# Changing a minibinder against a universal stress protein

The target is a universal stress protein from Desulfobacterales.

Target sequence: MFKNILVPIDITKESSWTSIFPFAIAQAEKFDSKLNVMTVLDLKFVKMMNLVQADFGINAYKFPKDFRDEYMGKIEKQLEILMNERIPKNIETECFVREGKAYAEILTAAKELKADLIIIKASHQSAIKEYVLGGNSSQVMRYAKCPVLIVRNA

Starting binder sequence: SKELEEKLSQVRQQILTIDDISFFKSLDKAAEEGEEIVDQIEEKDKEEVEEELIPFLDFVLEIINKFSKQ

Co-folded model of the target and the binder:
Amino acid sequence: MFKNILVPIDITKESSWTSIFPFAIAQAEKFDSKLNVMTVLDLKFVKMMNLVQADFGINAYKFPKDFRDEYMGKIEKQLEILMNERIPKNIETECFVREGKAYAEILTAAKELKADLIIIKASHQSAIKEYVLGGNSSQVMRYAKCPVLIVRNA
Amino acid sequence: SKELEEKLSQVRQQILTIDDISFFKSLDKAAEEGEEIVDQIEEKDKEEVEEELIPFLDFVLEIINKFSKQ
Repeated sequence: MFKNILVPIDITKESSWTSIFPFAIAQAEKFDSKLNVMTVLDLKFVKMMNLVQADFGINAYKFPKDFRDEYMGKIEKQLEILMNERIPKNIETECFVREGKAYAEILTAAKELKADLIIIKASHQSAIKEYVLGGNSSQVMRYAKCPVLIVRNA
Repeated sequence: SKELEEKLSQVRQQILTIDDISFFKSLDKAAEEGEEIVDQIEEKDKEEVEEELIPFLDFVLEIINKFSKQ
């Protein structure tokens, strides 16, 4: 039970992983689970650079398509460093980075990994309402084919 | 323009030399402003967009220099 856990985080937001990692670690220690930590990138800066290059007639050769892959690789390295610092070595882990819509990439990864649990953080609460699920969390809950555990700020 | 091309090339070359996650967080914040400028290309004169884009790229290069001092 819960042998293959998917843990999506936003590596650029400390609150994303500081609240999730202790919970995910506790589950993995209890069930002897593998943790698959992922982050999904919007790549706004890369998309903006590519758009400027195309619209102003700048040769795509100066900004090759592998620039995206190199950029994502840098972020994946930072994710590896974070996991090495924060997740005990006795827990089997893997990490990866995807690009696209967060909920869609999470669902695809869960299917590919045959995840039996997804642990995600609830979206930011509004100033008026406490804990409102964002679009990504809501979509993951709606379409996931395995249990989804939502971590909320208490 | 040649100035725009030079700054874009500098940003591309230098951005990959930094591995600090704080840099990428700063870059994502800056991208929101740059995205607004670029979104206006179809609605505005490209020369007007370029006039806003060049200072934005200088700001990005400033961020890169801050993290490159390490």

Every structure and every effect on binding described here is a computed prediction, not a measurement.

1. The first candidate carries L4M+L8P and is a poorer predicted binder than its parent, the starting design. In the parent's first helix, Leu4 rests on target Phe56 and Ile58, and Leu8 on target Met49 and Val52. The candidate cannot be placed reliably on the target. Proline disrupts helices and is the natural suspect, but the two changes are not tested separately.

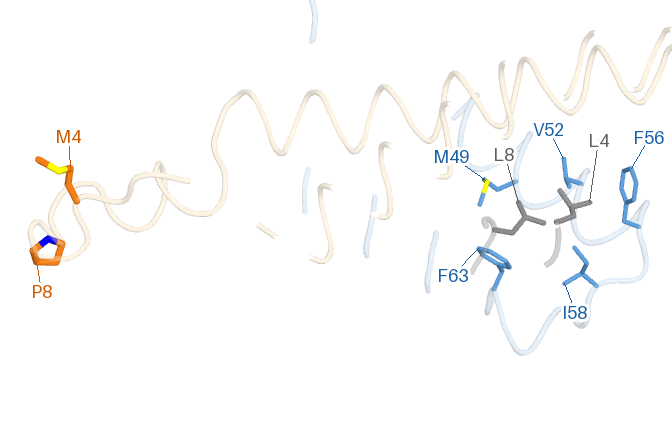
L4M+L8P laid onto the parent's pose near target Met49, Val52, Phe56, Ile58 and Phe63, with old side chains gray, new ones orange and target residues blue. In every panel, a dashed line is a polar contact in that particular model; the text follows the consensus of the predictions, so the two can differ.

2. With I15V+N65D, the candidate is far superior by the score and becomes the parent. In the first helix, Val15 keeps isoleucine's contact with target Phe45 but exchanges Phe67 for Tyr71. Binder position 65, in the third helix, makes no lasting contact in either form. A smaller hydrophobic group may settle better among the target's aromatic rings, although Asp65 could contribute indirectly.

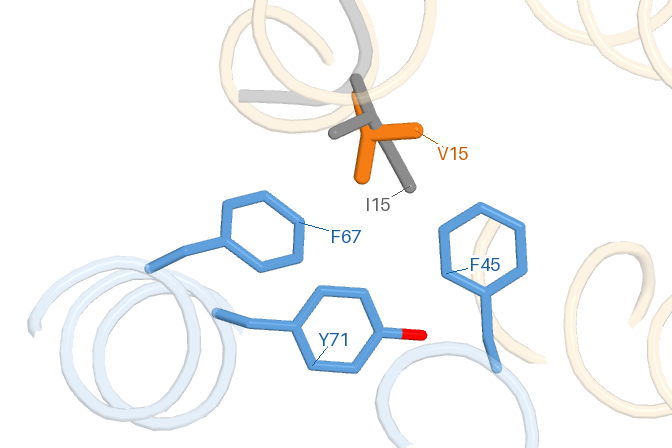
I15V with target Phe45, Phe67 and Tyr71.

3. L16W+I18E is predicted to be severely damaging. The parent's Leu16 lies against target Phe67, Glu70 and Tyr71, with a backbone hydrogen bond to Lys74, which the binder's loop residue Ile18 only grazes. No dependable pose emerges for the candidate. Tryptophan may be too bulky here, or glutamate may unsettle the loop.

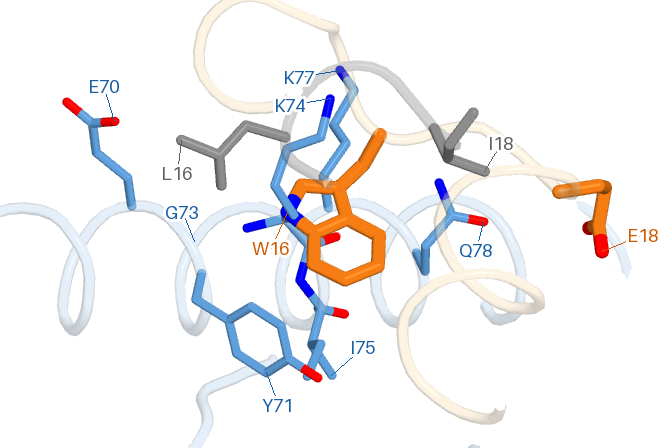
L16W+I18E laid onto the parent's pose near target Glu70, Tyr71, Lys74 and Gln78.

4. Combining S1M+L16I+D20Q+I41V gives a candidate that is inferior by the score. Binder Met1 gains a contact with target Phe56, but Ile16 loses target Tyr71, Val41 loses target Asp55, and Gln20 gives up a faint touch on target Gln78. The thinner packing may outweigh the gain, though no single change can be blamed.

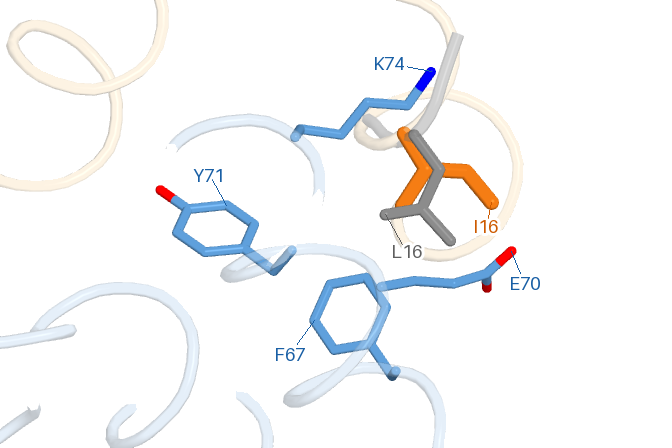
L16I with target Phe67, Glu70, Tyr71 and Lys74.

5. S1A+I21V yields a poorer predicted binder. Binder position 1 has no stable partner before or after, and Val21, in the second helix, meets target Ile11, Thr12 and Gln78 just as isoleucine does. The contacts do not explain the decline.

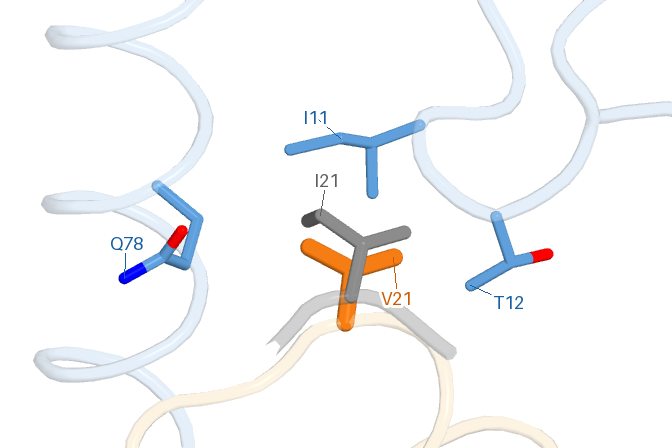
I21V with target Ile11, Thr12 and Gln78.

6. The candidate with S1I+D20H+E32D+E50T is markedly inferior by the score. Binder Ile1 and His20 find no lasting partners, and Asp32 preserves glutamate's salt bridge to target Lys44. In the third helix, Thr50 only brushes target Phe56, where Glu50 packs against the ring. Lost reach may matter, but the combination leaves the cause open.

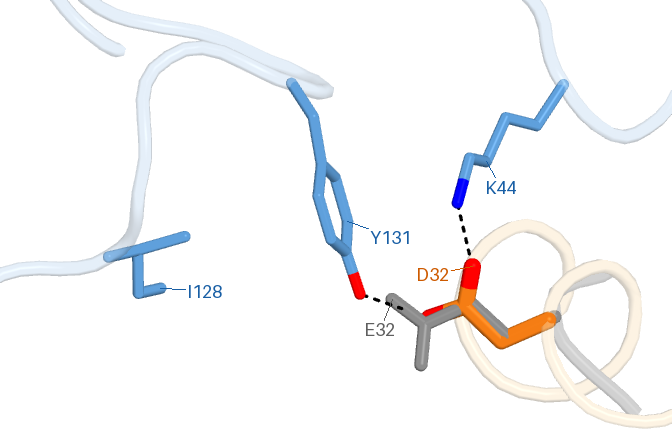
E32D with target Lys44, Ile128 and Tyr131.

7. I18M alone is predicted to be strongly damaging. The binder's loop loses its light touch on target Lys74, and the pose shifts. Binder Asp20, Phe23 and Phe24 pick up contacts, while Leu4 leaves target Phe56 and Ile58, and Glu5 also leaves Ile58. Branched isoleucine may therefore shape the loop in a way that flexible methionine does not.

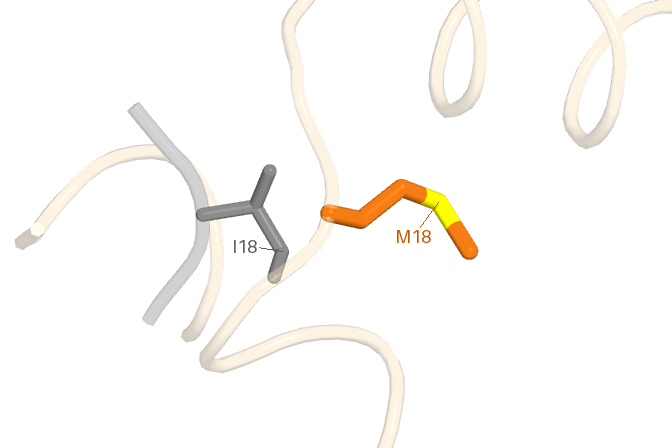
I18M with the parent laid onto the new pose and no target residue near enough to draw.

8. L8W+D20N+F24N+F59Y makes a better predicted binder, which takes over as parent. Binder Trp8 retains leucine's contacts with target Met49, Val52, Ile58 and Phe63, adds Gln53 and Ala60, and hydrogen-bonds to the Met49 backbone. Binder Asn24 trades phenylalanine's packing on target Tyr71, Lys74 and Ile75 for a hydrogen bond to Gln78. Binder Asn20 stays marginal, and Tyr59 has no stable partner.

Elsewhere, binder Arg12 gains a salt bridge to target Glu70 and a hydrogen bond to the Lys65 backbone, while binder Leu16 and Asp19 lose their polar links to target Lys74. Tryptophan's broad ring and hydrogen-bond donor plausibly suit the site, but credit belongs to the set.

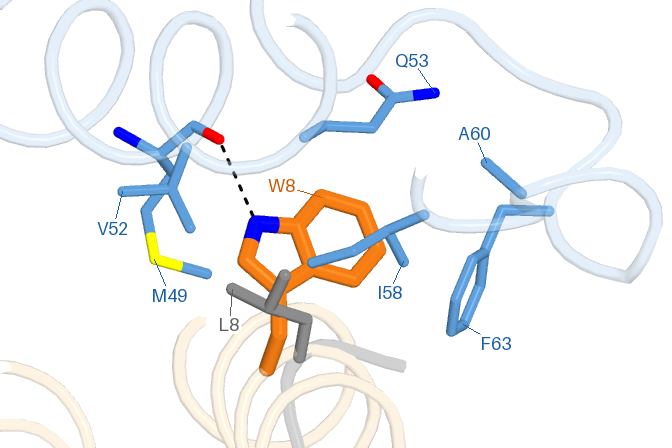
L8W with target Met49, Val52, Gln53, Ile58, Ala60 and Phe63.

9. Predicted binding is poorer with R12M+E35Q+I41K+V60A. Binder Met12 still lies on target Phe63 and Phe67 and adds Met49, but it cannot make arginine's polar links. Binder Gln35 remains peripheral, Lys41 forms a salt bridge with target Asp55 while losing Phe56, and Ala60 no longer reaches target Phe45. The new ion pair apparently does not repay the combined losses.

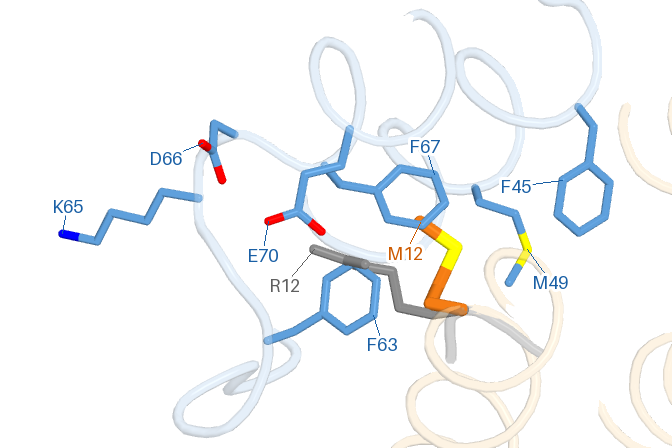
R12M with target Met49, Phe63, Lys65, Phe67 and Glu70.

10. W8I+G34K leaves the candidate far inferior by the score. Of tryptophan's partners, binder Ile8 keeps only target Met49 and Gln53, and the backbone hydrogen bond disappears. Binder Arg12 also loses its bridge to target Glu70. In the second helix, Lys34 skims target Met48 much as glycine does. Underfilling the site around position 8 is the likelier explanation, though it is not isolated.

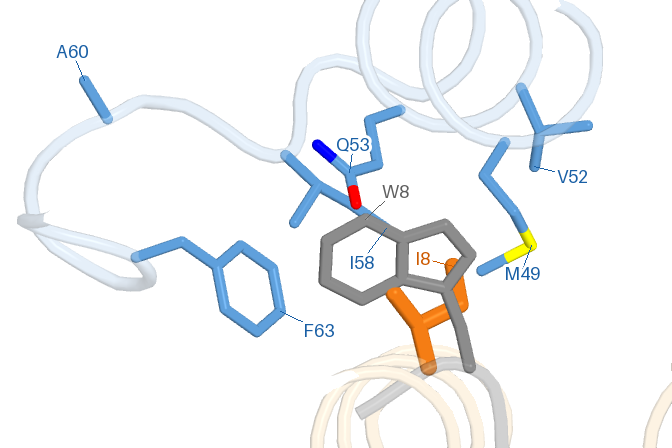
W8I with target Met49, Val52, Gln53, Ile58, Ala60 and Phe63.

11. Introducing E35D+E50D produces a much poorer predicted binder. In the parent, Glu35 lightly touches target Lys44 and Met48, and Glu50 leans on target Phe56. The candidate's placement is too uncertain to read contacts from. Aspartate keeps the charge but is shorter and less favorable in helices, and either property could matter.

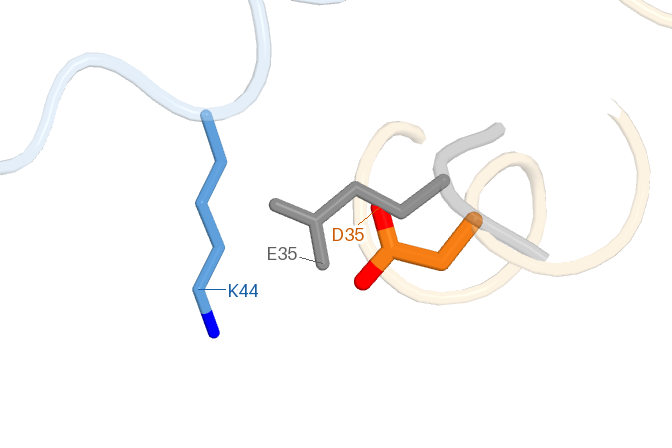
E35D with target Lys44.

12. On its own, R12Q is predicted to be highly damaging. Binder Gln12 keeps target Phe67 but loses Phe63, the hydrogen bond to the Lys65 backbone and the salt bridge to Glu70. New hydrogen bonds elsewhere do not compensate. Arginine seems suited because its long chain lies along aromatic rings while its charged tip reaches polar partners. Neither glutamine nor methionine does both.

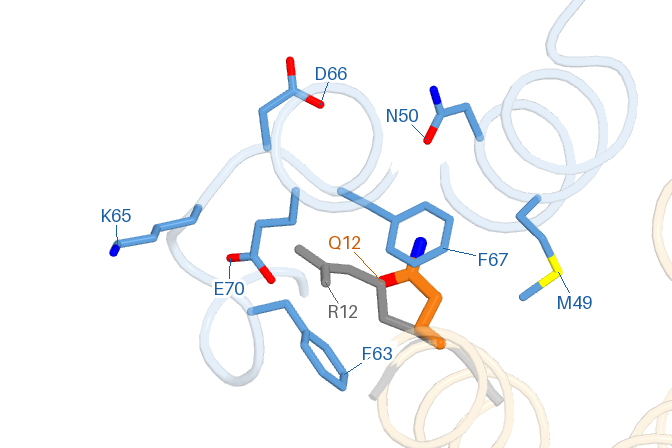
R12Q with target Phe63, Lys65, Phe67 and Glu70.

13. E35L is predicted to be advantageous, and this candidate is the new parent. Where glutamate only grazes the target, Leu35 in the second helix packs against target Lys44, Lys47 and Met48. Lysine's long hydrocarbon stem can support hydrophobic packing, which probably explains why leucine suits a spot flanked by positive charges. In the binder's loop, Ile18 takes over from Asp19 a backbone hydrogen bond to target Gln78, and Asp19 now meets target Lys77 and Ile81.

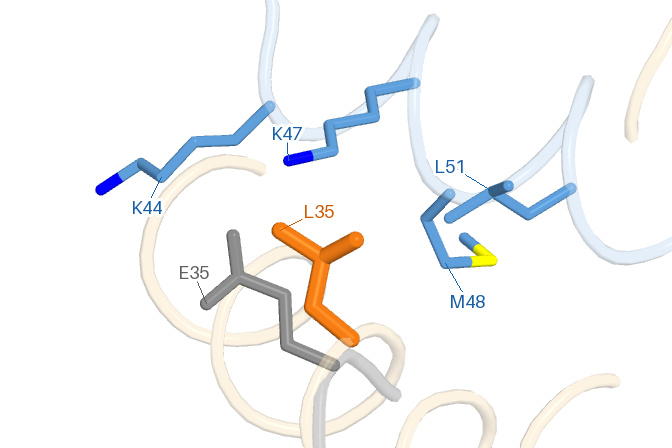
E35L with target Lys44, Lys47, Met48 and Leu51.

14. The L4E candidate is a far poorer predicted binder. The parent's Leu4 covers target Phe56 and Ile58, and with glutamate there is no trustworthy pose. Placing a charge against these nonpolar side chains probably costs hydration without supplying a partner.

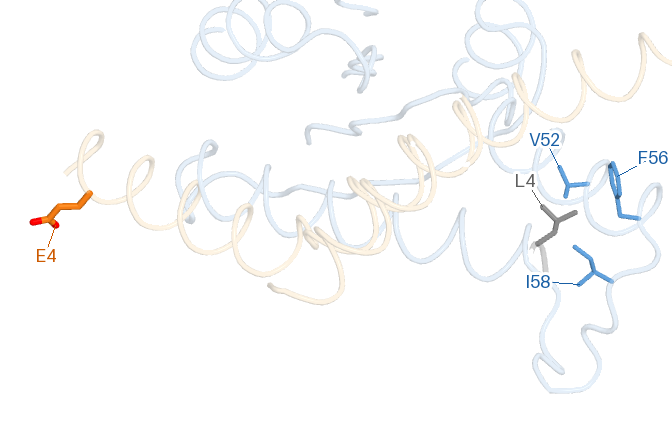
L4E laid onto the parent's pose near target Val52, Phe56 and Ile58.

15. By the score, D28K is greatly inferior to the parent. Asp28, in the binder's second helix, touches target Thr12 and forms a salt bridge with Lys44, despite lying close to the like-charged Asp42. Lysine might be expected to pair with target Asp42, yet the candidate has no reliable pose. Losing the bridge and repelling target Lys44 may be the larger effect.

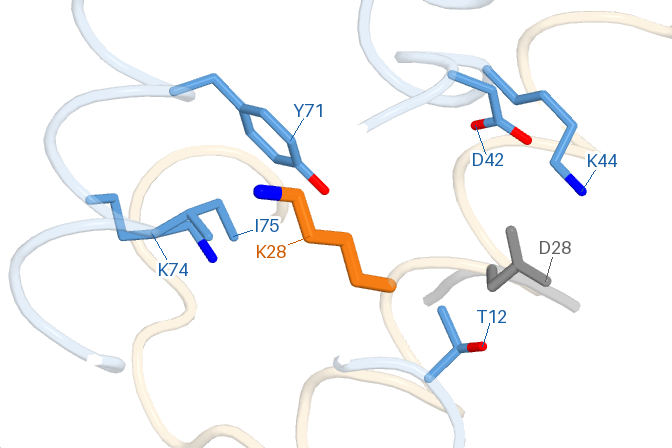
D28K laid onto the parent's pose near target Thr12, Asp42 and Lys44.

16. V49L is predicted to be tolerated, scoring about level with the parent, which is kept. In the third helix, Val49 packs on target Phe56, whereas leucine only skims it and Asp55. Binder Ile41 and Glu50 also lose that ring, while binder Lys46 gains a salt bridge to target Asp55. Gains and losses may roughly cancel.

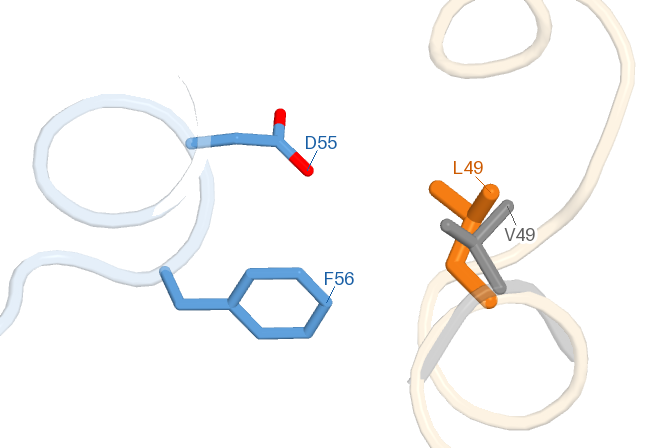
V49L with target Asp55 and Phe56.

17. S22K leaves predicted binding essentially unchanged and is not carried forward. Ser22, in the binder's second helix, hardly reaches target Glu14, while lysine packs against it and forms a salt bridge. An ion pair at the rim competes with water, which may be why it adds so little.

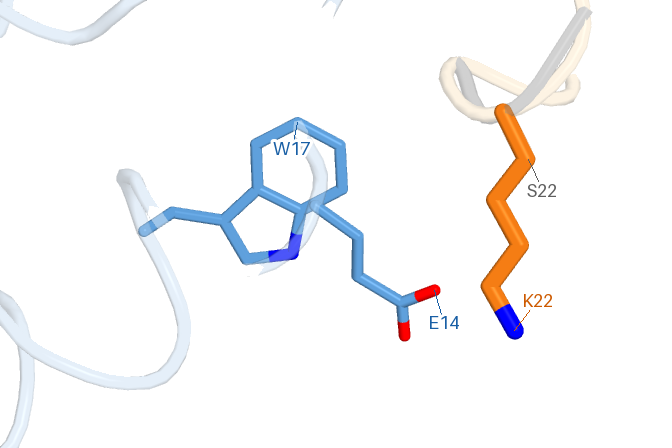
S22K with target Glu14 and Trp17.

The best design is candidate 13, which carries L8W+I15V+D20N+F24N+E35L+F59Y+N65D relative to the start. It is a far better predicted binder than the starting design, and its interface is modelled with confidence.

Final binder sequence: SKELEEKWSQVRQQVLTIDNISFNKSLDKAAEEGLEIVDQIEEKDKEEVEEELIPFLDYVLEIIDKFSKQ

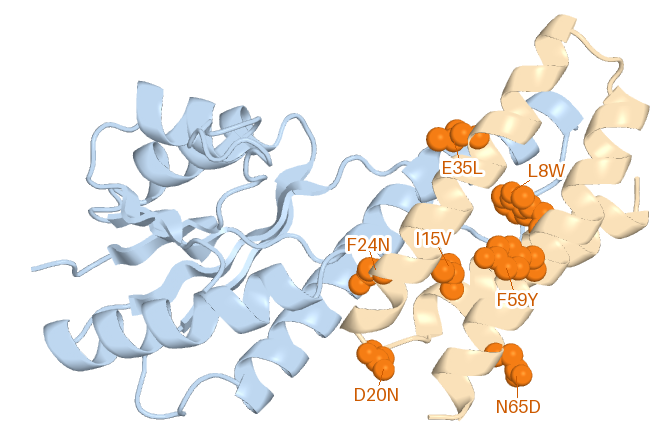
The final complex, with the target pale blue, the binder pale orange and side chains that differ from the start as orange spheres.

The predictions favor a binder that covers the target's exposed nonpolar surface. They favor leucine at binder position 4 against target Phe56 and Ile58, a large aromatic at position 8 between target Met49 and Phe63, and leucine at position 35 against target Met48 and the neighboring lysines. Compact Val15 on target Phe45 and Leu16 on target Phe67 and Tyr71 also fit, though that evidence comes from combined changes. Binder Ile41, Val49, Glu50 and Leu53 surround target Phe56.

Among polar contacts, the predictions favor binder Arg12 reaching target Glu70 and binder Asp28 facing target Lys44. Binder Asn24 bonds to target Gln78, though its own contribution is untested. Isoleucine is preferred to methionine at loop position 18.

The predictions argue against a negative charge at binder position 4, a positive one at 28 and a short, neutral side chain at 12. Less directly, they disfavor proline or isoleucine at 8 and shorter side chains at 50. An extra salt bridge at the rim brings no clear predicted gain.